Designing a helical minibinder against a Kordiimonas PAS domain-containing protein

Target, a PAS domain-containing protein from Kordiimonas (possibly a single domain of it): MKPLSGKFIPFFDVWVAFRAPGEVVPLWKNVRPMKFGDLLANVTMVKKYGPRDYRYRLLGSEVNLKMGDDPVGEDFFKYLPKHLHDYANTWLDNIIAQPCAAWHKMSLEFARDSSHHYESLNLPIRGGDGKIDTFLYYNKGWQPQAGENLGPLVSSGAQFFTIVPVDIGAGIPDAVPQLKSAHL

Starting binder, 71 residues: KKKEILKKYRKMKKELRKKVKKIRKKLEKVKKDKDDDDDDDEKKEFLERQYKRLLKIMTILQIIIWYLEEQ

Computed backbone of the complex, before any changes:
């Protein structure tokens, strides 16, 4: 069992507190976003509206401001390179089928600079029908350095894109997809 | 009614997002022009505090809008 990084523990603990006894994944009706306190500016919420249809519903403030128009309501995969879409979508489907957290590491590519490292923890939430349809992402520590002018975000995950499952009480999916090499 | 309140909050978010972007640009400009020594630190601190405050307000507005949409 991999230990959860200390920077994500405060975020995870707030999410755990939303669970009723016996629940692995909290219901949205029990989520109180204000309980995240100062963490909230680094929380992103994504909702599933259908097969391969995930949209931003709340976007952490630093990333929101790097996008041109307000990204709320836009396709979650907009900045993900197309060769990663099947992989990312399969991971989200796997989390829905057998709930787990996901620890993400990926590159962010900006117009005026080389890529930056981005790291987040993804936690699921059940909608009104009891099915998982909402995903929380919390990123810690990603900041442009003082004086940097990075320009707008161009892509995410173009240089590297890693997903590691974290057991939240239901195990982890057995059939975890592998990121396919384009040159095998 | 609920639609009218939601429309007002969406407008407030849009205007706030514009303000936050402007402060972000000012803050980036002050950091680039650090040839000047001293009073720039006070300007940076003020802008950073305002930036952080407005980011929290914008995030709260997004949550309010989402709760109103989910009713």
């Amino acid at each position: 069992m991999k230990p959860l990084s200390g920077k994500f523990i405060p975020f995870f603990d707030v999410w755990v507190a939303f669970r009723a006894p016996g629940e692995v994944v909290p219901l949205w009706k029990n989520v109180r976003p204000m309980k995240f306190g100062d963490l909230l500016a680094n929380v992103t919420m994504v909702k599933k509206y259908g097969p391969r249809d995930y949209r931003y519903r709340l976007l952490g403030s630093e990333v929101n401001l790097k996008m041109g128009d307000d990204p709320v309501g836009e396709d979650f995969f907009k900045y993900l390179p197309k060769h990663l879409h099947d992989y990312a979508n399969t991971w989200l489907d796997n989390i829905i089928a057998q709930p787990c957290a996901a620890w993400h590491k990926m590159s962010l590519e900006f117009a005026r600079d080389s890529s930056h490292h981005y790291e987040s923890l993804n936690l699921p939430i059940r909608g009104g029908d009891g099915k998982i349809d909402t995903f929380l992402y919390y990123n810690k520590g990603w900041q442009p350095q003082a004086g940097e002018n990075l320009g707008p975000l161009v892509s995410s995950g173009a240089q590297f894109f890693t997903i590691v499952p974290v057991d939240i009480g239901a195990g982890i999916p057995d059939a975890v997809p592998q990121l396919k090499s384009a040159h095998l | 009614k609920k639609k009218e309140i939601l429309k007002k909050y969406r407008k407030m978010k849009k205007e706030l997002r514009k303000k936050v972007k402007k402060i972000r640009k000012k803050l980036e400009k002050v950091k680039k022009d650090k040839d000047d020594d001293d009073d720039d630190d006070e300007k940076k601190e003020f802008l950073e505090r305002q930036y952080k405050r407005l980011l929290k307000i914008m995030t709260i507005l997004q949550i309010i809008i989402w709760y109103l949409e989910e009713q």

The site on the target includes a largely nonpolar patch of Trp28, Pro33, Met34, Leu40, Met45 and Leu58, bordered by Asp38 and Arg57. It continues along a helix bearing Ser61, Asn64 and Leu65 into the loop from Met67 to Asp70, and takes in another loop around Gly147. The starting binder lays its second helix across the patch, while its first helix reaches target Leu65 and the loop that follows. All structures and binding effects described here are computed, not measured.

Each variant is built on the best design so far, called the reference, and compared with it. Changes always name binder residues.

1. Glu28Tyr scores about level with the starting design. The glutamate has no stable partner, whereas the tyrosine rests against target Gly147, and binder Thr59 gains a hydrogen bond to the backbone of target Ser61. Added contacts need not improve a prediction, and the reference stays.

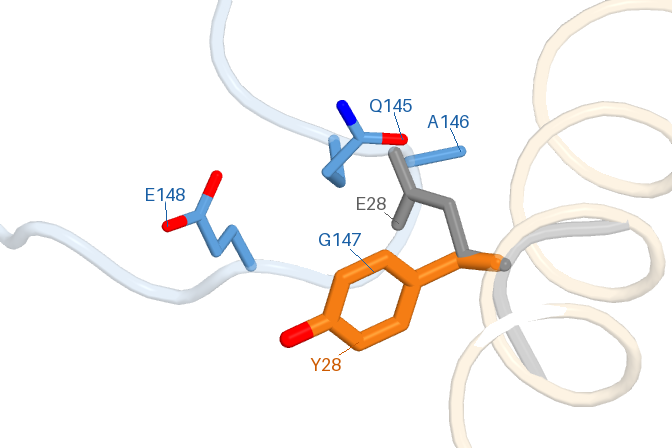
Glu28Tyr beside target Gln145 to Glu148, with the old binder overlaid on the new pose, the old side chain in gray, the new in orange and target residues in blue. The close-ups each come from a single predicted structure, whose polar contacts are dashed; some don't hold up in repeat predictions, and the text doesn't count them.

2. Lys21Arg/Tyr67Met leaves computed binding about where it was. Arginine keeps the lysine's hydrogen bond to the backbone of target Gly68 but gives up its packing against Leu65. At binder position 67, a glancing contact with target Trp28 is traded for packing against Pro33. Neither change is kept.

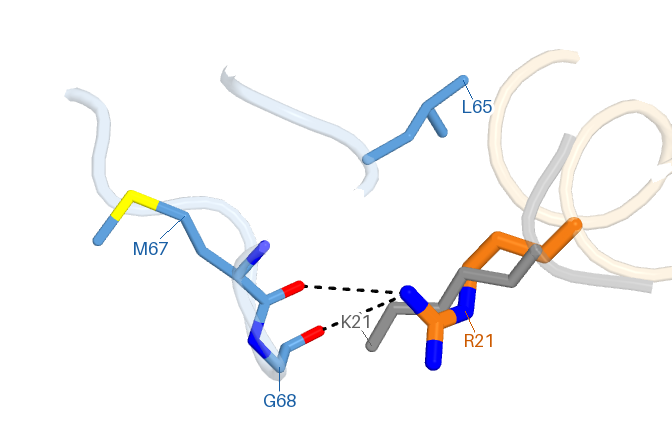
Lys21Arg with target Leu65, Met67 and Gly68.

3. Arg17Glu/Arg24Phe is expected to hurt and is dropped. The variant cannot be placed reliably on the target, so only the old contacts offer clues. Binder Arg17 hydrogen bonds to the target backbone at Asn64, Met67 and Gly68 and to the Asn64 side chain, while binder Arg24 only grazes target Lys66. Glutamate cannot donate hydrogen bonds to backbone carbonyls, which makes position 17 the likelier cause.

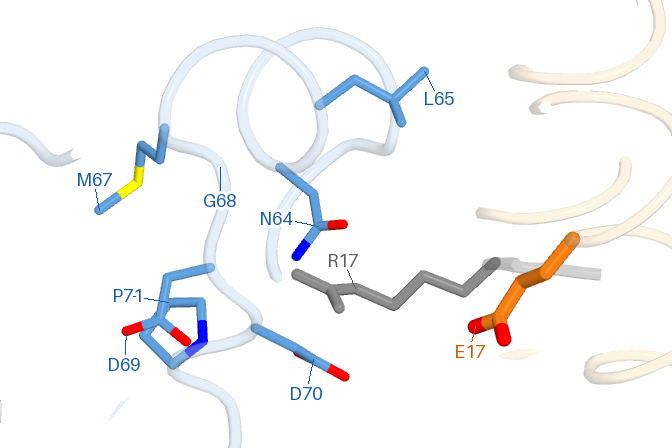
Arg17Glu with target Asn64, Leu65 and Met67 to Pro71.

4. Lys56His/Gln62Tyr/Trp66Asp/Glu69Gln scores below the reference and is set aside, with no dependable model of the complex. Binder Lys56 and Glu69 normally form salt bridges with target Asp38 and Arg57, respectively, and binder Trp66 covers target Trp28, Met45, Arg57 and Thr134. Losing those charge pairs, putting aspartate on a nonpolar surface or enlarging the lightly engaged binder Gln62 could each contribute.

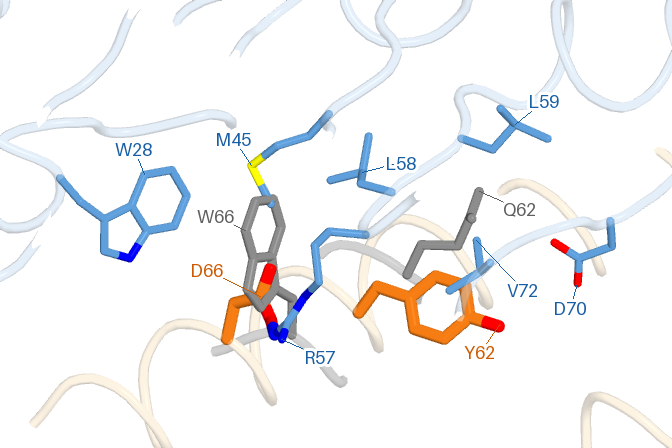
Trp66Asp and Gln62Tyr among target Trp28, Met45, Arg57, Leu58 and Leu59.

5. With Lys21Gly/Arg24Tyr/Glu28Gln/Ile63Glu, computed binding goes down, and the reference stands. The new binding geometry is uncertain. Binder Ile63 sits against target Pro33 and Leu58, where burying a carboxylate would probably be costly. Glycine also removes the side chain that reaches target Leu65 and Gly68, and may loosen the binder's first helix. These effects cannot be separated.

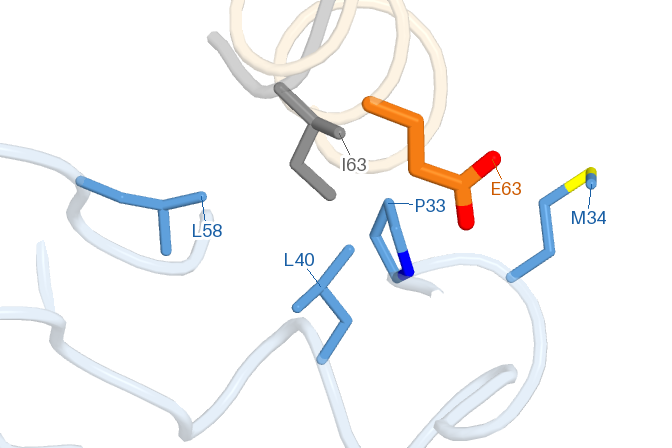
Ile63Glu with target Pro33, Met34, Leu40 and Leu58.

6. Arg24Ser/Ile63Leu scores above the reference and replaces it. Leucine retains the contacts with target Pro33 and Leu58 and also reaches Met45. Serine brushes target Gly147, where arginine brushed Lys66, and binder Glu70 gains a salt bridge with target Arg57. A closer nonpolar fit is plausible, but neither change is tested alone.

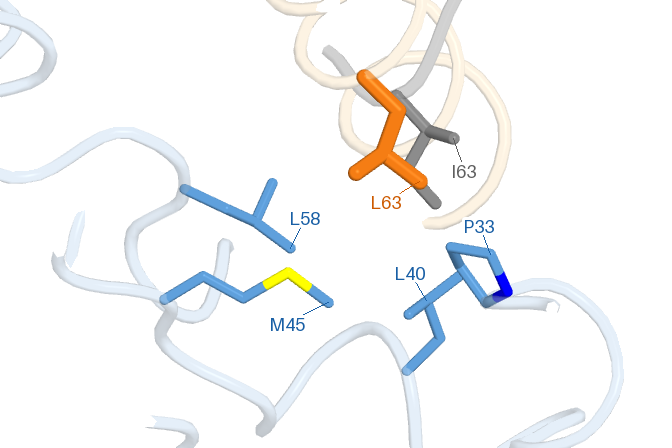
Ile63Leu with target Pro33, Leu40, Met45 and Leu58.

7. Lys31Arg/Trp66Val makes little predicted difference and is not retained. Valine still touches target Trp28 and Arg57 but loses the tryptophan's contacts with Met45 and Lys47. Arginine preserves a hydrogen bond to the backbone of target Ala146 and adds packing against Gln145. With other contacts shifting too, gains may offset losses, or the large ring may be dispensable.

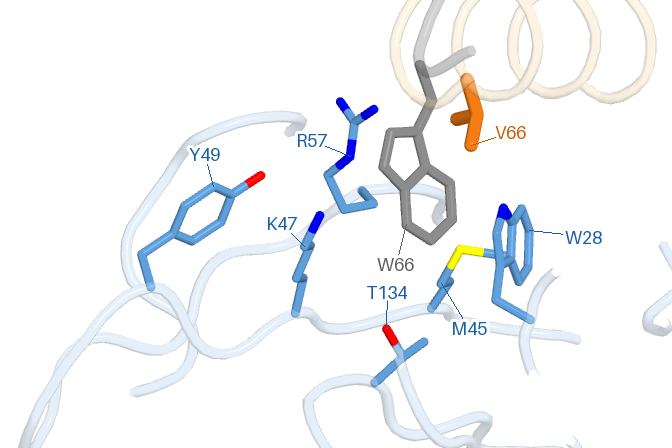
Trp66Val with target Trp28, Met45, Lys47 and Arg57.

8. Thr59Asp is expected to help and is carried forward. Threonine lies against target Leu40 and Leu58 and hydrogen bonds to Ser61. Aspartate lies against target Leu40, Ala41 and Ser61, bonding to both the side chain and the backbone of that serine. Target Ser61 begins a helix, where a free backbone NH group would likely welcome a carboxylate. Binder Leu63 and Trp66 also extend their packing, although hydrogen bonds to target Met67 are lost.

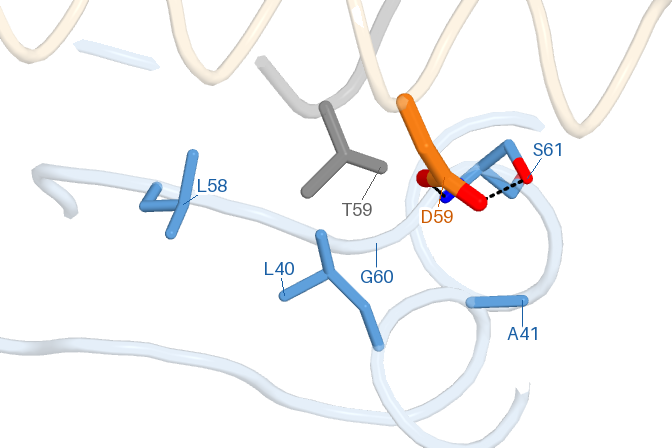
Thr59Asp with target Leu40, Ala41, Leu58, Gly60 and Ser61.

9. For Leu16Ala/Gln62Glu, computed binding goes up, giving a new reference. Binder position 16 has no lasting target contact before or after. Glutamate keeps the glutamine's hydrogen bond to the backbone of target Leu59, loses the one to Asn64, and settles against Leu58 and Leu59. It also lies near the like charge of target Asp70, so its contacts do not clearly explain the gain. Elsewhere, binder Glu28 and Lys31 engage target Gly147 and Ala146, which may contribute.

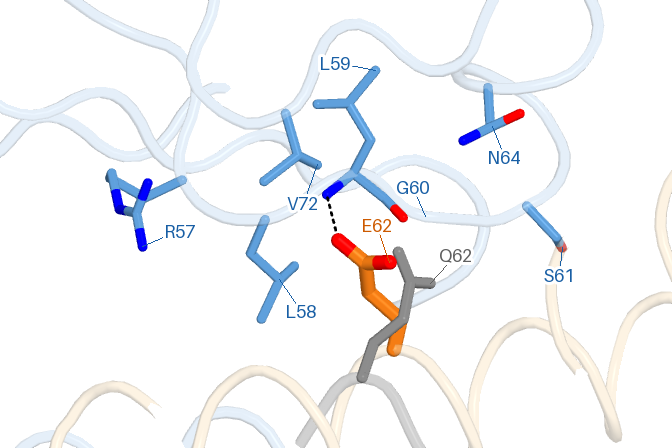
Gln62Glu with target Arg57 to Ser61, Asn64 and Val72.

10. Arg17Asn/Met58Gln scores far below the reference and is discarded. The arginine's hydrogen bonds to target Asn64, Met67 and Gly68 vanish, leaving asparagine in faint contact with Asp70. Methionine fits against target Ser61, Asn64 and Leu65, whereas glutamine only skims Ser61 and Asn64. Binder Val20 also loses target Leu65. Asparagine is probably too short and glutamine too polar, though their shares of the loss are unknown.

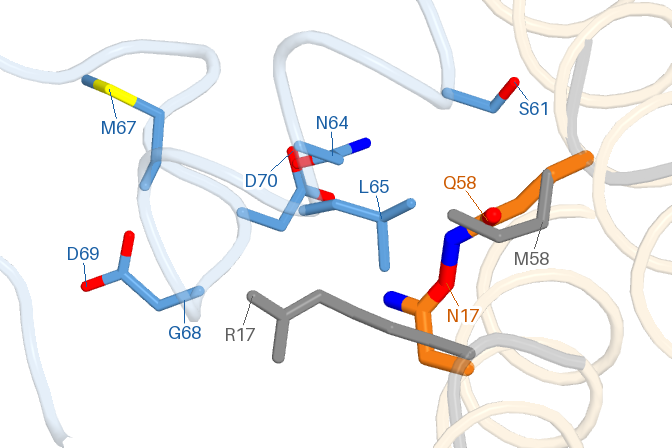
Arg17Asn and Met58Gln with target Ser61, Asn64, Leu65 and Met67 to Asp70.

11. Lys31Tyr/Tyr51Leu/Lys56Arg/Asp59Arg is expected to hurt greatly and is not kept. No trustworthy bound arrangement emerges. In the reference, binder Lys31 and Tyr51 contact target Ala146, binder Lys56 hardly reaches target Asp38, and binder Asp59 hydrogen bonds to target Ser61. Replacing that aspartate with a long, positive side chain is the leading suspect, given variant 8, but the other changes may matter too.

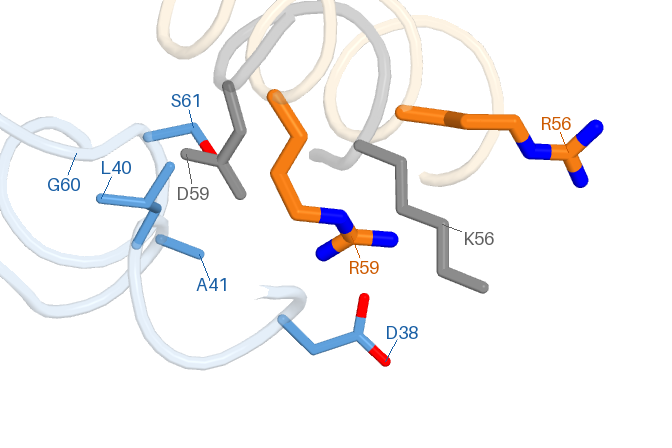
Asp59Arg and Lys56Arg with target Asp38, Leu40, Ala41, Gly60 and Ser61.

12. Lys3Glu is predicted to be neutral, and the reference is unchanged. Neither side chain holds a contact with the target, which probably explains why reversing the charge matters so little.

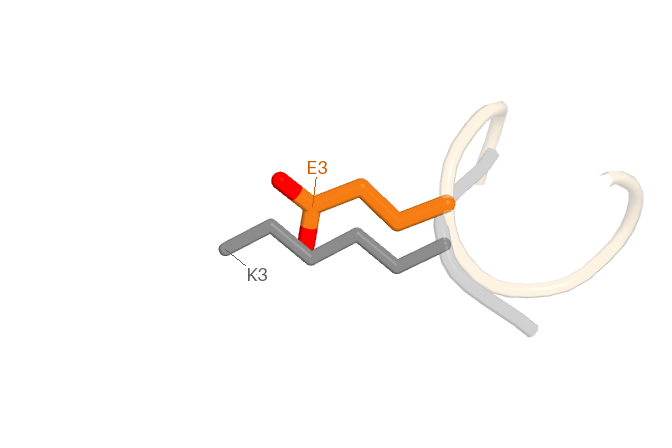
Lys3Glu, with no target residue near enough to draw.

13. Lys21Arg/Leu63Val scores on a par with the reference, which stays. Arginine turns a marginal contact with target Gly68 into a hydrogen bond to its backbone. Valine keeps target Pro33 and Met34 but loses Leu40, which binder Asp59 now touches. In this setting, position 63 seems to tolerate a smaller nonpolar residue.

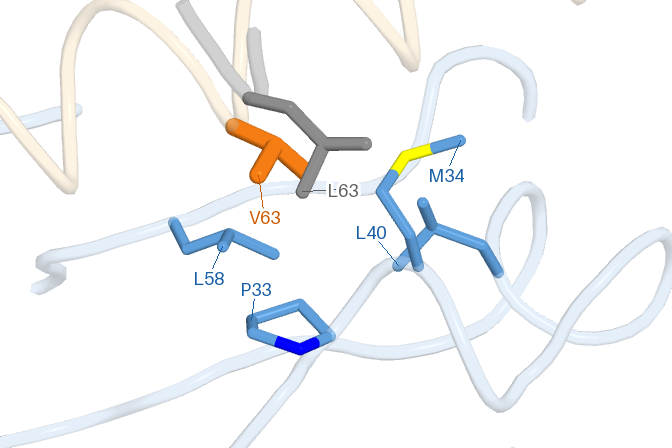
Leu63Val with target Pro33, Met34, Leu40 and Leu58.

14. Lys1Gly/Ser24Asn/Leu27Ile/Trp66Phe raises computed binding and becomes the reference. Phenylalanine keeps the tryptophan's contacts with target Trp28, Pro33, Met45 and Leu58, and adds Arg57 through packing and a hydrogen bond from its own backbone. Asparagine extends the serine's hydrogen bonding along the target backbone from Gly147 to Glu148, and isoleucine touches Gly147 as well as Ala146. Binder Glu70 gains a hydrogen bond to target Trp28, while binder position 1 stays out of the interface. The benefit could come from the patch, the loop or both.

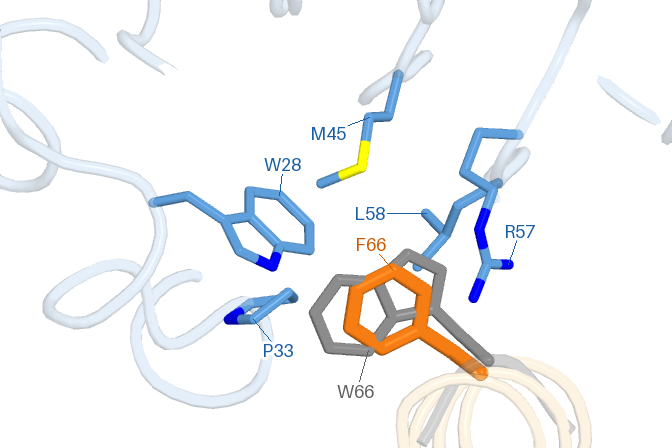
Trp66Phe with target Trp28, Pro33, Met45, Arg57 and Leu58.

15. Arg17Lys/Asp38Gly leaves computed binding essentially unchanged and is not adopted. Lysine reproduces the arginine's hydrogen bonds to target Asn64, Met67 and Gly68, and leans on Asn64 and Leu65 instead of Asp69. Binder position 38 has no regular target partner in either form. Together with variants 3 and 10, this suggests that position 17 needs a long, positive hydrogen bond donor.

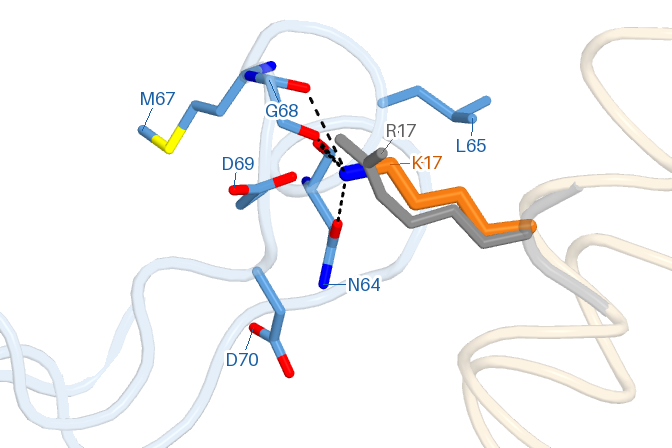
Arg17Lys with target Asn64, Leu65 and Met67 to Asp70.

The best design is variant 14, which scores far above the start and has a confidently predicted interface. Relative to the start, it carries Lys1Gly/Leu16Ala/Arg24Asn/Leu27Ile/Thr59Asp/Gln62Glu/Ile63Leu/Trp66Phe.

Final binder: GKKEILKKYRKMKKEARKKVKKINKKIEKVKKDKDDDDDDDEKKEFLERQYKRLLKIMDILELIIFYLEEQ

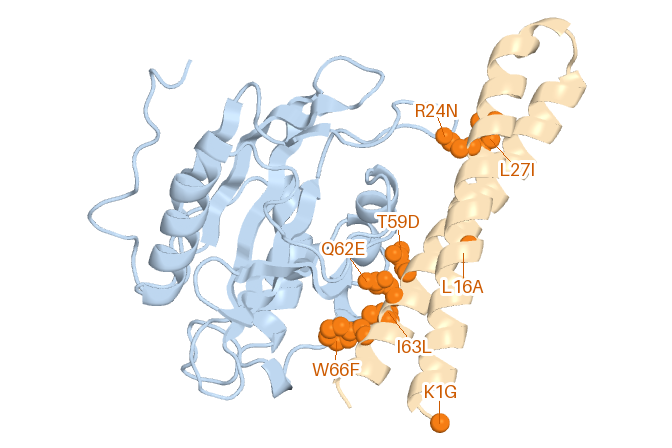
The whole final complex, with the target in pale blue, the binder in pale orange and side chains that differ from the start as orange spheres.

The predictions favor a binder that pairs polar side chains with the target's exposed backbone. The clearest case is aspartate at binder position 59, facing target Ser61, the only gain traced to a single change. Arginine or lysine at position 17 suits target Asn64, Met67 and Gly68. Binder Glu62 against target Leu59, and binder Asn24 and Ile27 against the target's Gly147 loop, have support only in combination with other changes.

Over the nonpolar surfaces, the predictions favor leucine or valine at binder position 63 and a hydrophobic residue at 66, phenylalanine in the best design, with binder Val20 and Met58 covering target Leu65. At the edges, binder Lys13 pairs with target Asp70, and binder Glu69 and Glu70 with target Arg57. The choices to avoid, each inferred from variants with several changes, are a short or acidic residue at binder position 17, glutamine at 58, arginine at 59, and a carboxylate at 63 or 66.